Variants of an antibody Fv against ribosomal protein bS16

The target is the small ribosomal subunit protein bS16 from Spirochaetota, a component of the ribosome's small subunit. The surface covered by the antibody is mixed in character. Strands and a connecting loop offer small greasy patches, a neighboring helix contributes a tryptophan, and lysines, arginines and acids lie between them. A binder here must therefore supply both nonpolar contact and well-placed charge. No binding was measured for this account: the structures and the outcomes alike are computed predictions.

Target sequence: MVKIRLKRFGTKKRPYYRIVVAESRNPRDGRVLDEVGLYHPIEKDPEKQIVVKEEQVREWLKRGAQPSETVKRLLNKKNITVK

Starting design, VH and VL: VH: QVQLQQSDAELVKPGASVKISCKASGYGSTISYAHWVKQKPEQGLEWIGYIYIYIDLIKYNEKFKGKATLTADKSSSTAYMQLNSLTSEDSAVYFCKMEYGGYWGQGTTLTVSS VL: DIVMTQSQKFMSTSLGNRVSVTCKASQNVKIFVAWFQQKPGQSPKTLIYSSSMRASGVPDRFTGSGSGTDFTLTINNVQSEDLAEYFCQQDYKSYYTFGGGTKLEIK

Folding the sequences together gives this model.
């Protein structure tokens, strides 16, 4: 099963997350198949806070990739509806 | 660390085919996907395509459809690229690359000479 | 297709200087630009991904910036080992396109 999840990096005061597509059977840092965006929670500019490769994300969702609850919320904010 | 080892340089005649390999090794090294890139002398880099073996996904640059065929062998953690109907325009260095982590193979030089 | 343009093919500088290599995309690629260094006779090495994120093991003197269509790789305190060709690349789409390269000479 393929998931879309956040992978944390950056510092304790300046966290960045990569939005990654990964295999669900892996340990927490399982094999990353694709990087499809960035999430910067502290960023005040909405256009810089969540940045995604929309076409690639939609293609992964079409192929049955399952976003985490947090990723689902982020994608909905970018008008990529996930039920 | 992941290491990508490519097959040796090839010298071939026009019209022939060649199969270039790219073997992943090192900690956590099961190949999940590979990109292939062409570089001609004194020229830039040109993307050929990628292969991911777990979800049966292969994508080609339209320029290389019919020229290149991408395959992989999970059991040996090896990706392959076959180039067909070789001409002098195919003489180049070919790299494999893992998308995540930015690892590049050492390159395989192909020389097509009459 | 998205075209990546590096307008300067050659740049020359001295040790310790600051240089900036520019790259322009034909379409908005947001932040999805990577930078590579290729030294003579070697394979490329990833320096920067996602416009400004430094790859592991890359010295702090390499910084990336830009979004949309205009991107810059900045090399501060240029060292002799920085003699190389530098390429930008977009991966906003599922296909890659690369800039034509900028050769840095150090005098």
């Amino acid at each position: 099963m393929v998931k879309i999840r956040l992978k944390r990096f950056g510092t304790k005061k300046r966290p960045y997350y990569r939005i990654v597509v990964a295999e669900s059977r892996n340990p927490r840092d399982g094999r990353v198949l694709d990087e499809v965006g960035l999430y910067h929670p502290i960023e005040k500019d909405p256009e810089k806070q969540i940045v995604v490769k929309e076409e690639q994300v939609r293609e992964w969702l079409k192929r049955g990739a399952q976003p985490s609850e947090t990723v689902k919320r982020l994608l909905n904010k970018k008008n990529i509806t996930v039920k | 660390q992941v290491q990508l080892q490519q097959s040796d340089a090839e010298l071939v005649k026009p019209g022939a085919s060649v199969k270039i390999s790219c073997k992943a090794s090192g900690y956590g090294s099961t190949i999940s996907y590979a990109h292939w890139v062409k570089q001609k002398p004194e020229q830039g880099l040109e993307w050929i395509g990628y292969i991911y073996i777990y979800i049966d996904l292969i994508k080609y640059n339209e320029k290389f459809k019919g020229k290149a065929t991408l395959t992989a062998d999970k059991s040996s953690s090896t990706a392959y690229m076959q180039l067909n109907s070789l001409t002098s325009e195919d003489s180049a260095v070919y790299f494999c690359k893992m998308e995540y982590g930015g690892y590049w193979g050492q390159g395989t030089t192909l020389t097509v000479s009459s | 297709d998205i075209v990546m343009t590096q307008s300067q093919k050659f740049m020359s500088t001295s040790l310790g200087n600051r240089v900036s290599v520019t790259c322009k995309a034909s379409q908005n690629v947001k932040i999805f630009v990577a930078w590579f260094q290729q030294k003579p006779g070697q394979s490329p090495k990833t320096l920067i991904y996602s416009s400004s994120m430094r790859a592991s093991g890359v010295p702090d003197r390499f910084t990336g910036s830009g979004s949309g269509t205009d991107f810059t790789l900045t090399i501060n305190n240029v060292q002799s080992e920085d003699l190389a060709e530098y390429f930008c690349q977009q991966d906003y789409k599922s296909y890659y396109t690369f800039g034509g390269g900028t050769k840095l000479e150090i005098k």

Residues are numbered sequentially along each chain. In the starting model, VH reached the target's R31 to D34 stretch through T30, Y33, E99 and Y100, while I55 and L57 in CDR-H2 lay against W60 and R63 of the helix. VL covered the other side. Its K30, I31 and F32 in CDR-L1 met the strand residues G37, L38 and V51 to K53, and K30 also paired with E54. D91 and Y92 in CDR-L3 held K53, E54 and Q56. Each variant below was built on the best design so far, called the incumbent.

The first variant carried the VL replacement K30Q, in CDR-L1. Relative to the starting design, it was predicted to be detrimental to binding the target. K30 had lain against the target's V51 and formed a salt bridge with E54. Q30 instead made a hydrogen bond to the backbone of V52. Elsewhere in VL, the hydrogen bonds from Y92 to E54 and from the backbone of K93 to Q56 disappeared. A likely reason is that neutral glutamine cannot replace lysine's charge beside E54. The starting design remained the incumbent.

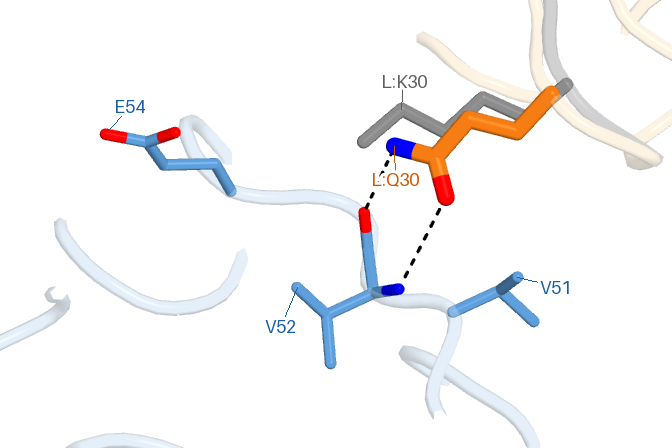
Close-up of VL K30Q, with the old side chain in gray, the new one in orange and the target's V51, V52 and E54 in blue. Each close-up shows one of several predicted models, with close polar atoms joined by dashes; the text follows the consensus of the predictions, so the two can differ.

The next variant carried the VL replacement Y92Q, in CDR-L3. Taken on its own, it appeared in the predictions to disfavor binding strongly. Y92 had rested on the target's K53, hydrogen-bonded to E54 and made a backbone hydrogen bond to Q56. The model gave no reliable placement for the variant, so its new contacts cannot be read. The loss of an aromatic ring at K53 is a plausible cause, but only an inference. The incumbent was unchanged.

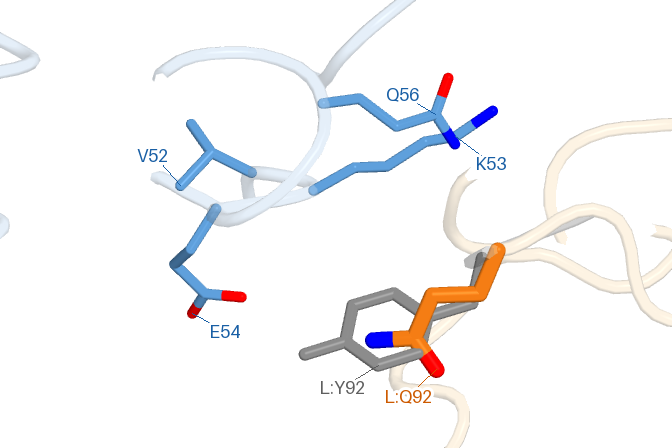
Close-up of VL Y92Q, laid onto the earlier design's pose, with the target's V52, K53, E54 and Q56.

Next came the VH replacement L57W, in CDR-H2. With L57W adopted, the target was predicted to be held more tightly. L57 had touched only R63 of the target's helix, whereas W57 lay against E59, W60 and R63 together. VH S32 also gained contact with the target's L33, and VH Y52 gained a hydrogen bond to Q56, while the backbone hydrogen bond from VL K93 to Q56 was lost. The larger aromatic surface of tryptophan probably accounts for much of the gain. This variant became the incumbent.

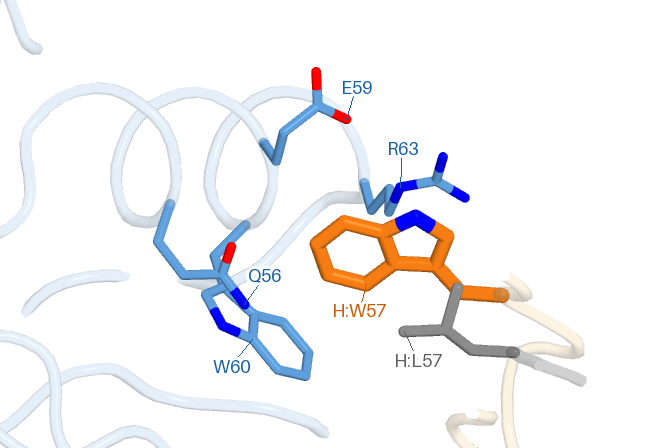
Close-up of VH L57W, with the target's Q56, E59, W60 and R63.

The same VH position was then changed again, by W57E. Predicted binding affinity following this replacement turned out much lower. W57 had covered E59, W60 and R63, but the model could not place the variant dependably, so no new contacts can be described. Glutamate offers no aromatic surface for the target's W60 and brings a negative charge close to E59, which probably outweighed any attraction to R63. W57 stayed in the incumbent.

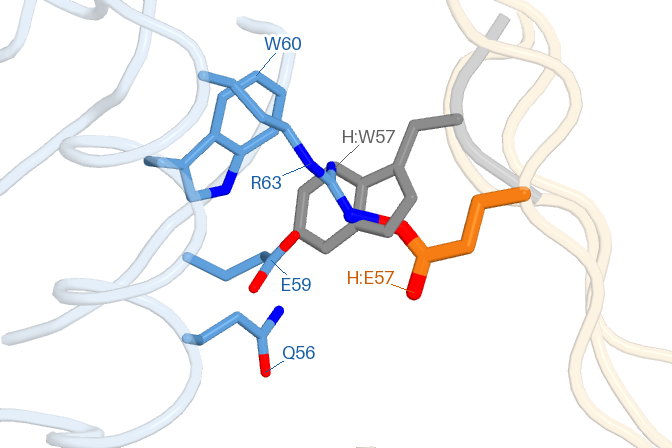
Close-up of VH W57E, with the target's Q56, E59, W60 and R63.

Two VL replacements followed together, I31V in CDR-L1 and D91Y in CDR-L3. Relative to the incumbent, the pair was predicted to be detrimental to binding. I31 had sat against the target's L38 and V51, and the shorter V31 only grazed them. D91 had formed a salt bridge with K53 as well as a backbone hydrogen bond to it. Y91 kept the backbone bond and lay against K53, but the charge pairing was gone. Either loss could have contributed, and this variant cannot separate them. Neither replacement was carried forward.

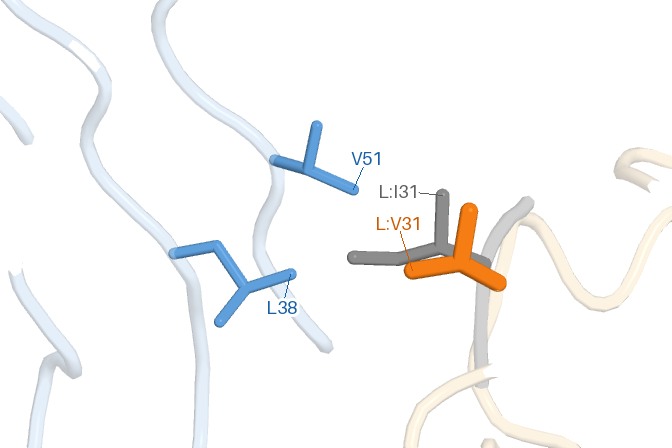
Close-up of VL I31V, with the target's L38 and V51.

The next variant carried the VL replacement I31M. Taken on its own, it appeared to be binding-neutral in the predictions. I31 had touched both L38 and V51 of the target, while M31 kept only L38. In VH, S32 lost its contact with L33 and Y52 its hydrogen bond to Q56. These losses might have suggested a weaker complex, and the contacts do not explain why none was predicted. Methionine does at least keep the position nonpolar. The incumbent kept I31.

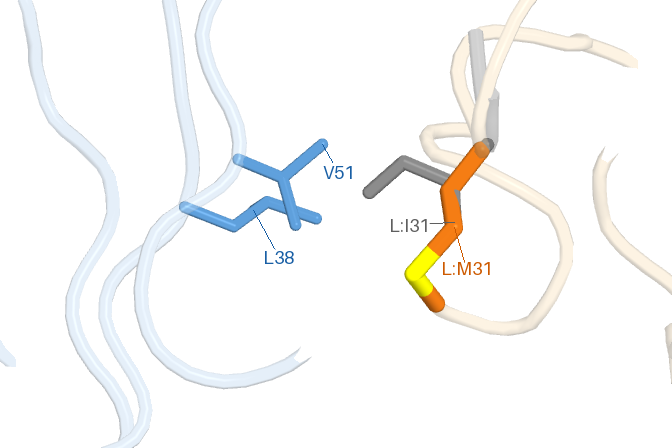
Close-up of VL I31M, with the target's L38 and V51.

VL position 92 was then changed by Y92A. With alanine adopted there, the target was predicted to be held far more weakly. In the incumbent, Y92 lay against K53 and E54 and hydrogen-bonded to E54. A92 kept only a slight touch on K53, and VL M53 lost its contact with the target's Y16. Alanine is probably too small to fill the space left by the ring, and it has no side-chain polar group to offer E54. The incumbent was retained.

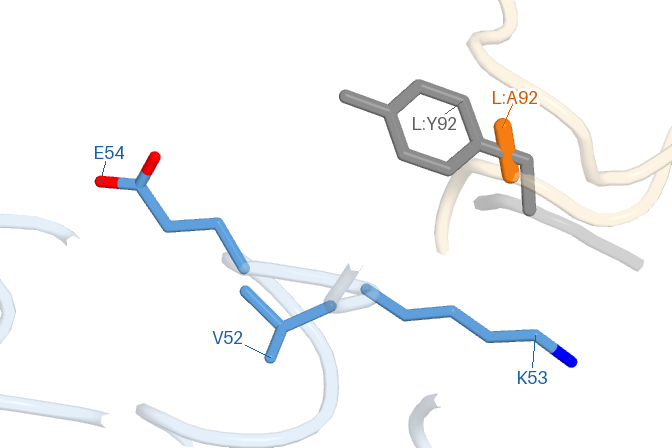
Close-up of VL Y92A, with the target's V52, K53 and E54.

The next variant carried the VL replacement F32N, in CDR-L1. Predicted binding affinity following it turned out much lower. F32 had spread over the target's G37, V51, V52 and K53, whereas N32 brushed only V51 and V52, and the antibody settled in a shifted pose. There, VH Y33 gained a hydrogen bond to E35 and VH E99 a salt bridge with K53. In exchange, VH T30 lost R31, and VL K30 lost its contacts with V51 and the V52 backbone. Small, polar asparagine is probably a poor substitute for phenylalanine against the two valines. F32 was kept.

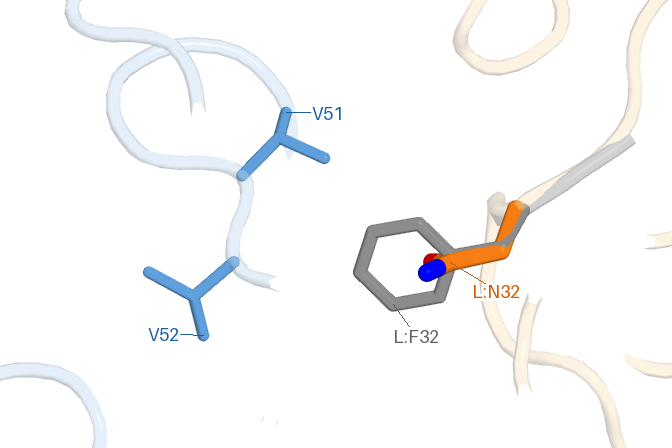
Close-up of VL F32N, with the old binder laid onto the new pose and the target's V51 and V52.

VL position 92 was changed once more, this time by Y92R. Relative to the incumbent, this was predicted to be highly detrimental to binding. The contact of Y92 with K53 and E54, and its hydrogen bond to E54, gave way to a faint touch on both residues. VH gained hydrogen bonds from S32 to the L33 backbone and from Y33 to Q56, along with contact between Y33 and D34, yet the prediction remained poor. Arginine is long and charged but lacks tyrosine's ring, which may be what this site requires. Y92 remained.

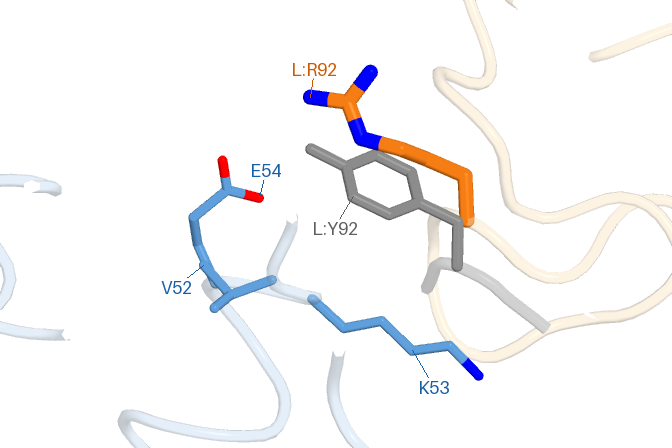
Close-up of VL Y92R, with the target's V52, K53 and E54.

The next variant joined two VH replacements in CDR-H1, G28D and Y33G. Taken together, they appeared in the predictions to favor binding. In the incumbent, G28 had only grazed the target's R31 and Y33 only L33, and neither D28 nor G33 made a steady contact. The gains lay elsewhere in VH: S32 met R31, the backbone of D56 hydrogen-bonded to R63, and K59 formed a salt bridge with E59. Y52 lost its hydrogen bonds to D34 and Q56. The new charge pairing may have helped, but credit cannot be divided between the two replacements. Both were carried forward in the new incumbent.

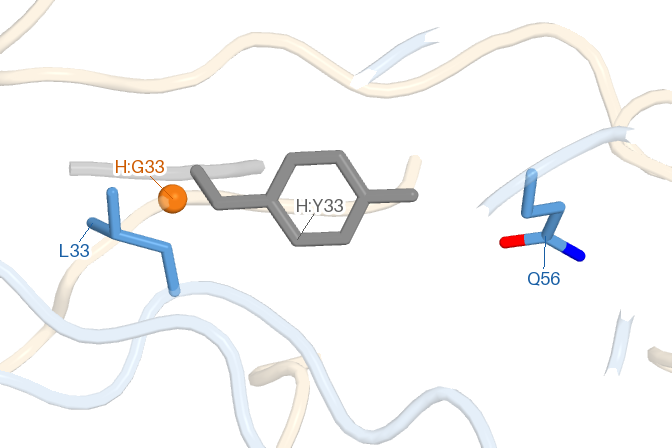
Close-up of VH Y33G, with the target's L33 and Q56.

Y100L in CDR-H3 of VH was next combined with A55Y in CDR-L2 of VL. With both adopted, the target was predicted to be held about equally tightly. L100 kept the contacts of Y100 with the target's V32 and E35, and position 55 of VL had no steady target contact before or after. VH Y52 and K59 gained hydrogen bonds to Q56, while VL D91 and Y92 lost their backbone hydrogen bonds to it. Leucine probably served because it still offers V32 a nonpolar side chain. The incumbent stood.

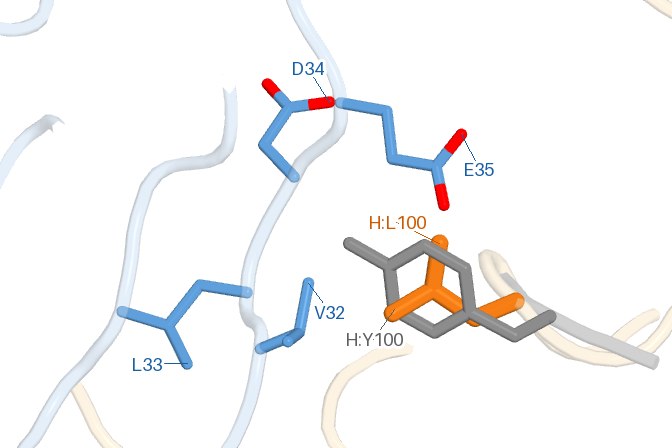
Close-up of VH Y100L, with the target's V32, L33, D34 and E35.

Another pair joined Y100V in VH with F32W in VL. Predicted binding affinity following these replacements turned out essentially unchanged. V100 touched D34 of the target in place of V32 and E35. W32 kept all the contacts of F32, with G37, V51, V52 and K53, and added L38. Tryptophan preserves the aromatic surface at position 32, though an effect of one replacement could have masked that of the other. Neither was adopted.

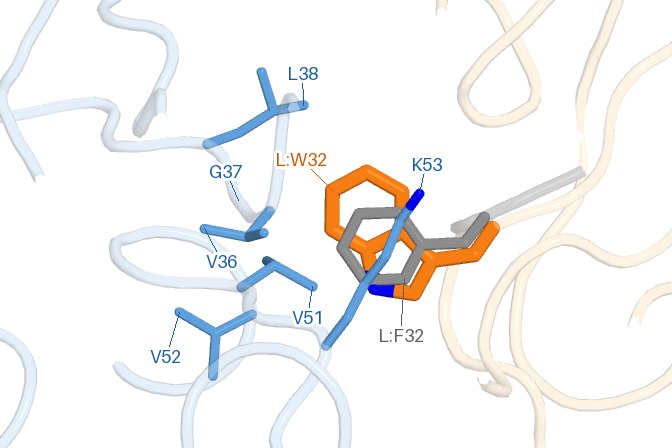
Close-up of VL F32W, with the target's V36, G37, L38, V51, V52 and K53.

The next variant carried the VH replacement S32N, in CDR-H1. Relative to the incumbent, it was predicted to be neutral for binding. S32 had touched R31 and L33 and hydrogen-bonded to the backbone of V32. N32 kept R31 and that hydrogen bond, but exchanged L33 for V32. VH Y52 gained a hydrogen bond to D34, while VL Y49 and M53 lost contact with R18 and Y16. Both side chains are small and polar, which fits the similar result. S32 was kept.

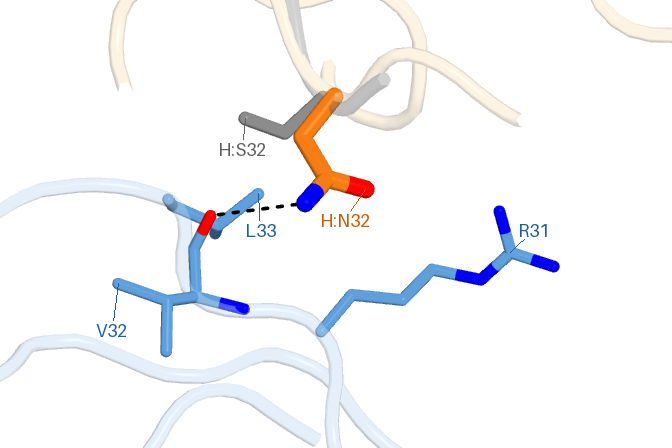
Close-up of VH S32N, with the target's R31, V32 and L33.

Two neighboring VL replacements in CDR-L1 followed, K30A and I31R. Taken together, they appeared in the predictions to disfavor binding strongly. K30 had bonded to the V52 backbone and paired with E54, but A30 merely grazed V51. I31 had lain against L38 and V51, while R31 of VL made only faint contact with Y16, L38 and K48. The pose shifted, and VH S32 lost its contacts with R31 and V32 of the target. The pair removed a positive charge near E54 and placed another near K48, a likely handicap, though their separate shares are unknown. The incumbent was unchanged.

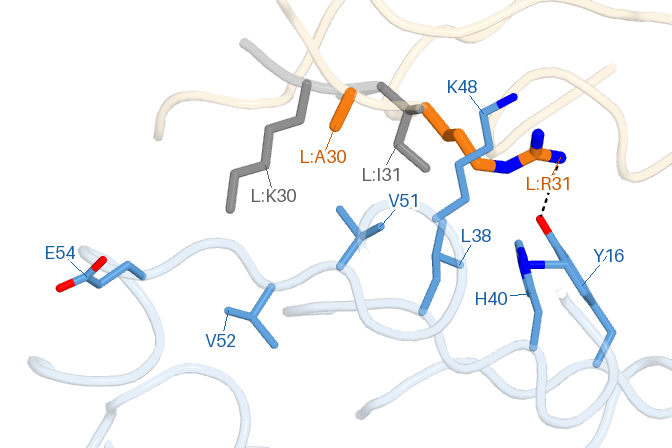
Close-up of VL K30A and I31R, with the target's Y16, L38, H40, K48, V51, V52 and E54.

The VH replacement Y100L was then made alone. With it adopted, the target was predicted to be held about equally tightly. L100 touched V32 and E35, just as Y100 had, and no other contact changed. This suggests that the tyrosine's ring and hydroxyl add little here beyond what a nonpolar side chain provides. Y100 stayed in the incumbent.

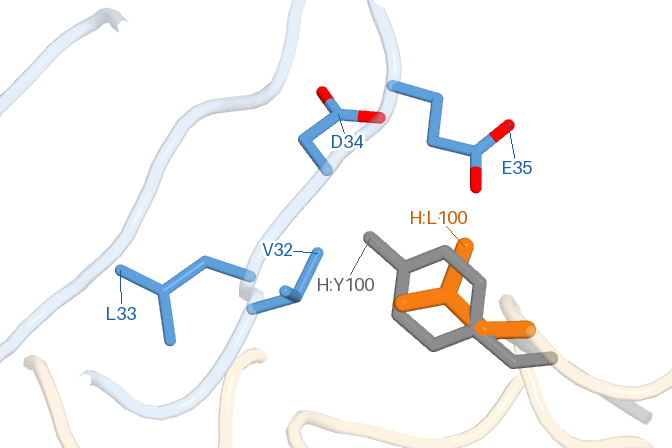
Close-up of VH Y100L, with the target's V32, L33, D34 and E35.

The next variant combined S32N and Y100L in VH. Predicted binding affinity following the pair turned out about the same. N32 touched R31, V32 and L33 and kept its hydrogen bond to the V32 backbone, while L100 again met V32 and E35. With the contacts so well preserved, a similar result is unsurprising. The incumbent was not replaced.

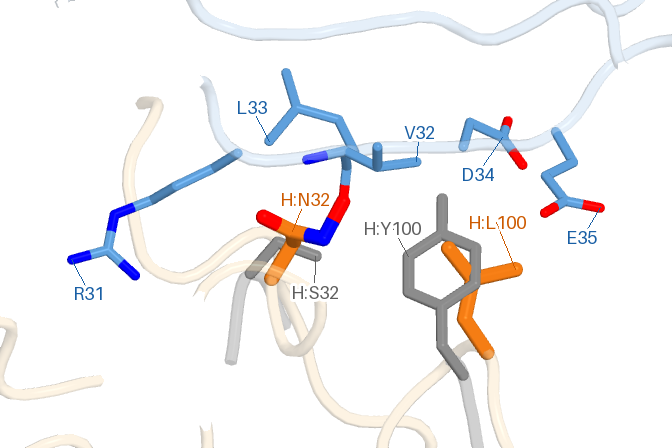
Close-up of VH S32N and Y100L, with the target's R31, V32, L33, D34 and E35.

The overall best design was therefore the starting antibody with three VH replacements, G28D, Y33G and L57W. It was predicted to bind far better than the start.

Best design, VH and VL: VH: QVQLQQSDAELVKPGASVKISCKASGYDSTISGAHWVKQKPEQGLEWIGYIYIYIDWIKYNEKFKGKATLTADKSSSTAYMQLNSLTSEDSAVYFCKMEYGGYWGQGTTLTVSS VL: DIVMTQSQKFMSTSLGNRVSVTCKASQNVKIFVAWFQQKPGQSPKTLIYSSSMRASGVPDRFTGSGSGTDFTLTINNVQSEDLAEYFCQQDYKSYYTFGGGTKLEIK

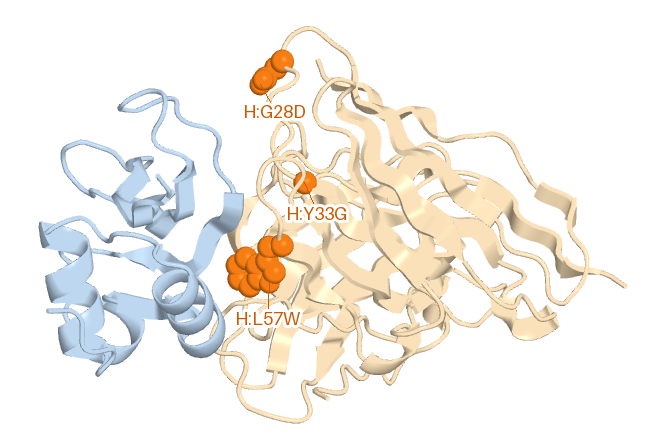
The whole complex of the best design, with the target in pale blue, the binder in pale orange and the side chains that differ from the start as orange spheres.

For this target, the predictions favor an interface anchored at a few positions. VL 92 calls for tyrosine, since glutamine, alanine and arginine all fared far worse beside K53 and E54. VL 32 calls for a broad aromatic side chain against V51 and V52: asparagine was strongly disfavored, while tryptophan was tolerated, though tested only alongside Y100V. VH 57 favors tryptophan over leucine against E59, W60 and R63, and an acid there is best avoided.

At VL 30, lysine is favored near E54, as neutral glutamine was predicted to weaken binding. VL 31 appears to suit a nonpolar side chain facing L38. Methionine was tolerated, but valine and arginine were tried only with other changes, so their own effects remain open. The same doubt covers VL D91, whose salt bridge with K53 nonetheless seems worth keeping. VH 32 accepts serine or asparagine, and VH 100 accepts leucine in place of tyrosine, leaving some freedom at both. Aspartate at VH 28 and glycine at VH 33 are favored as a pair, without evidence for either alone.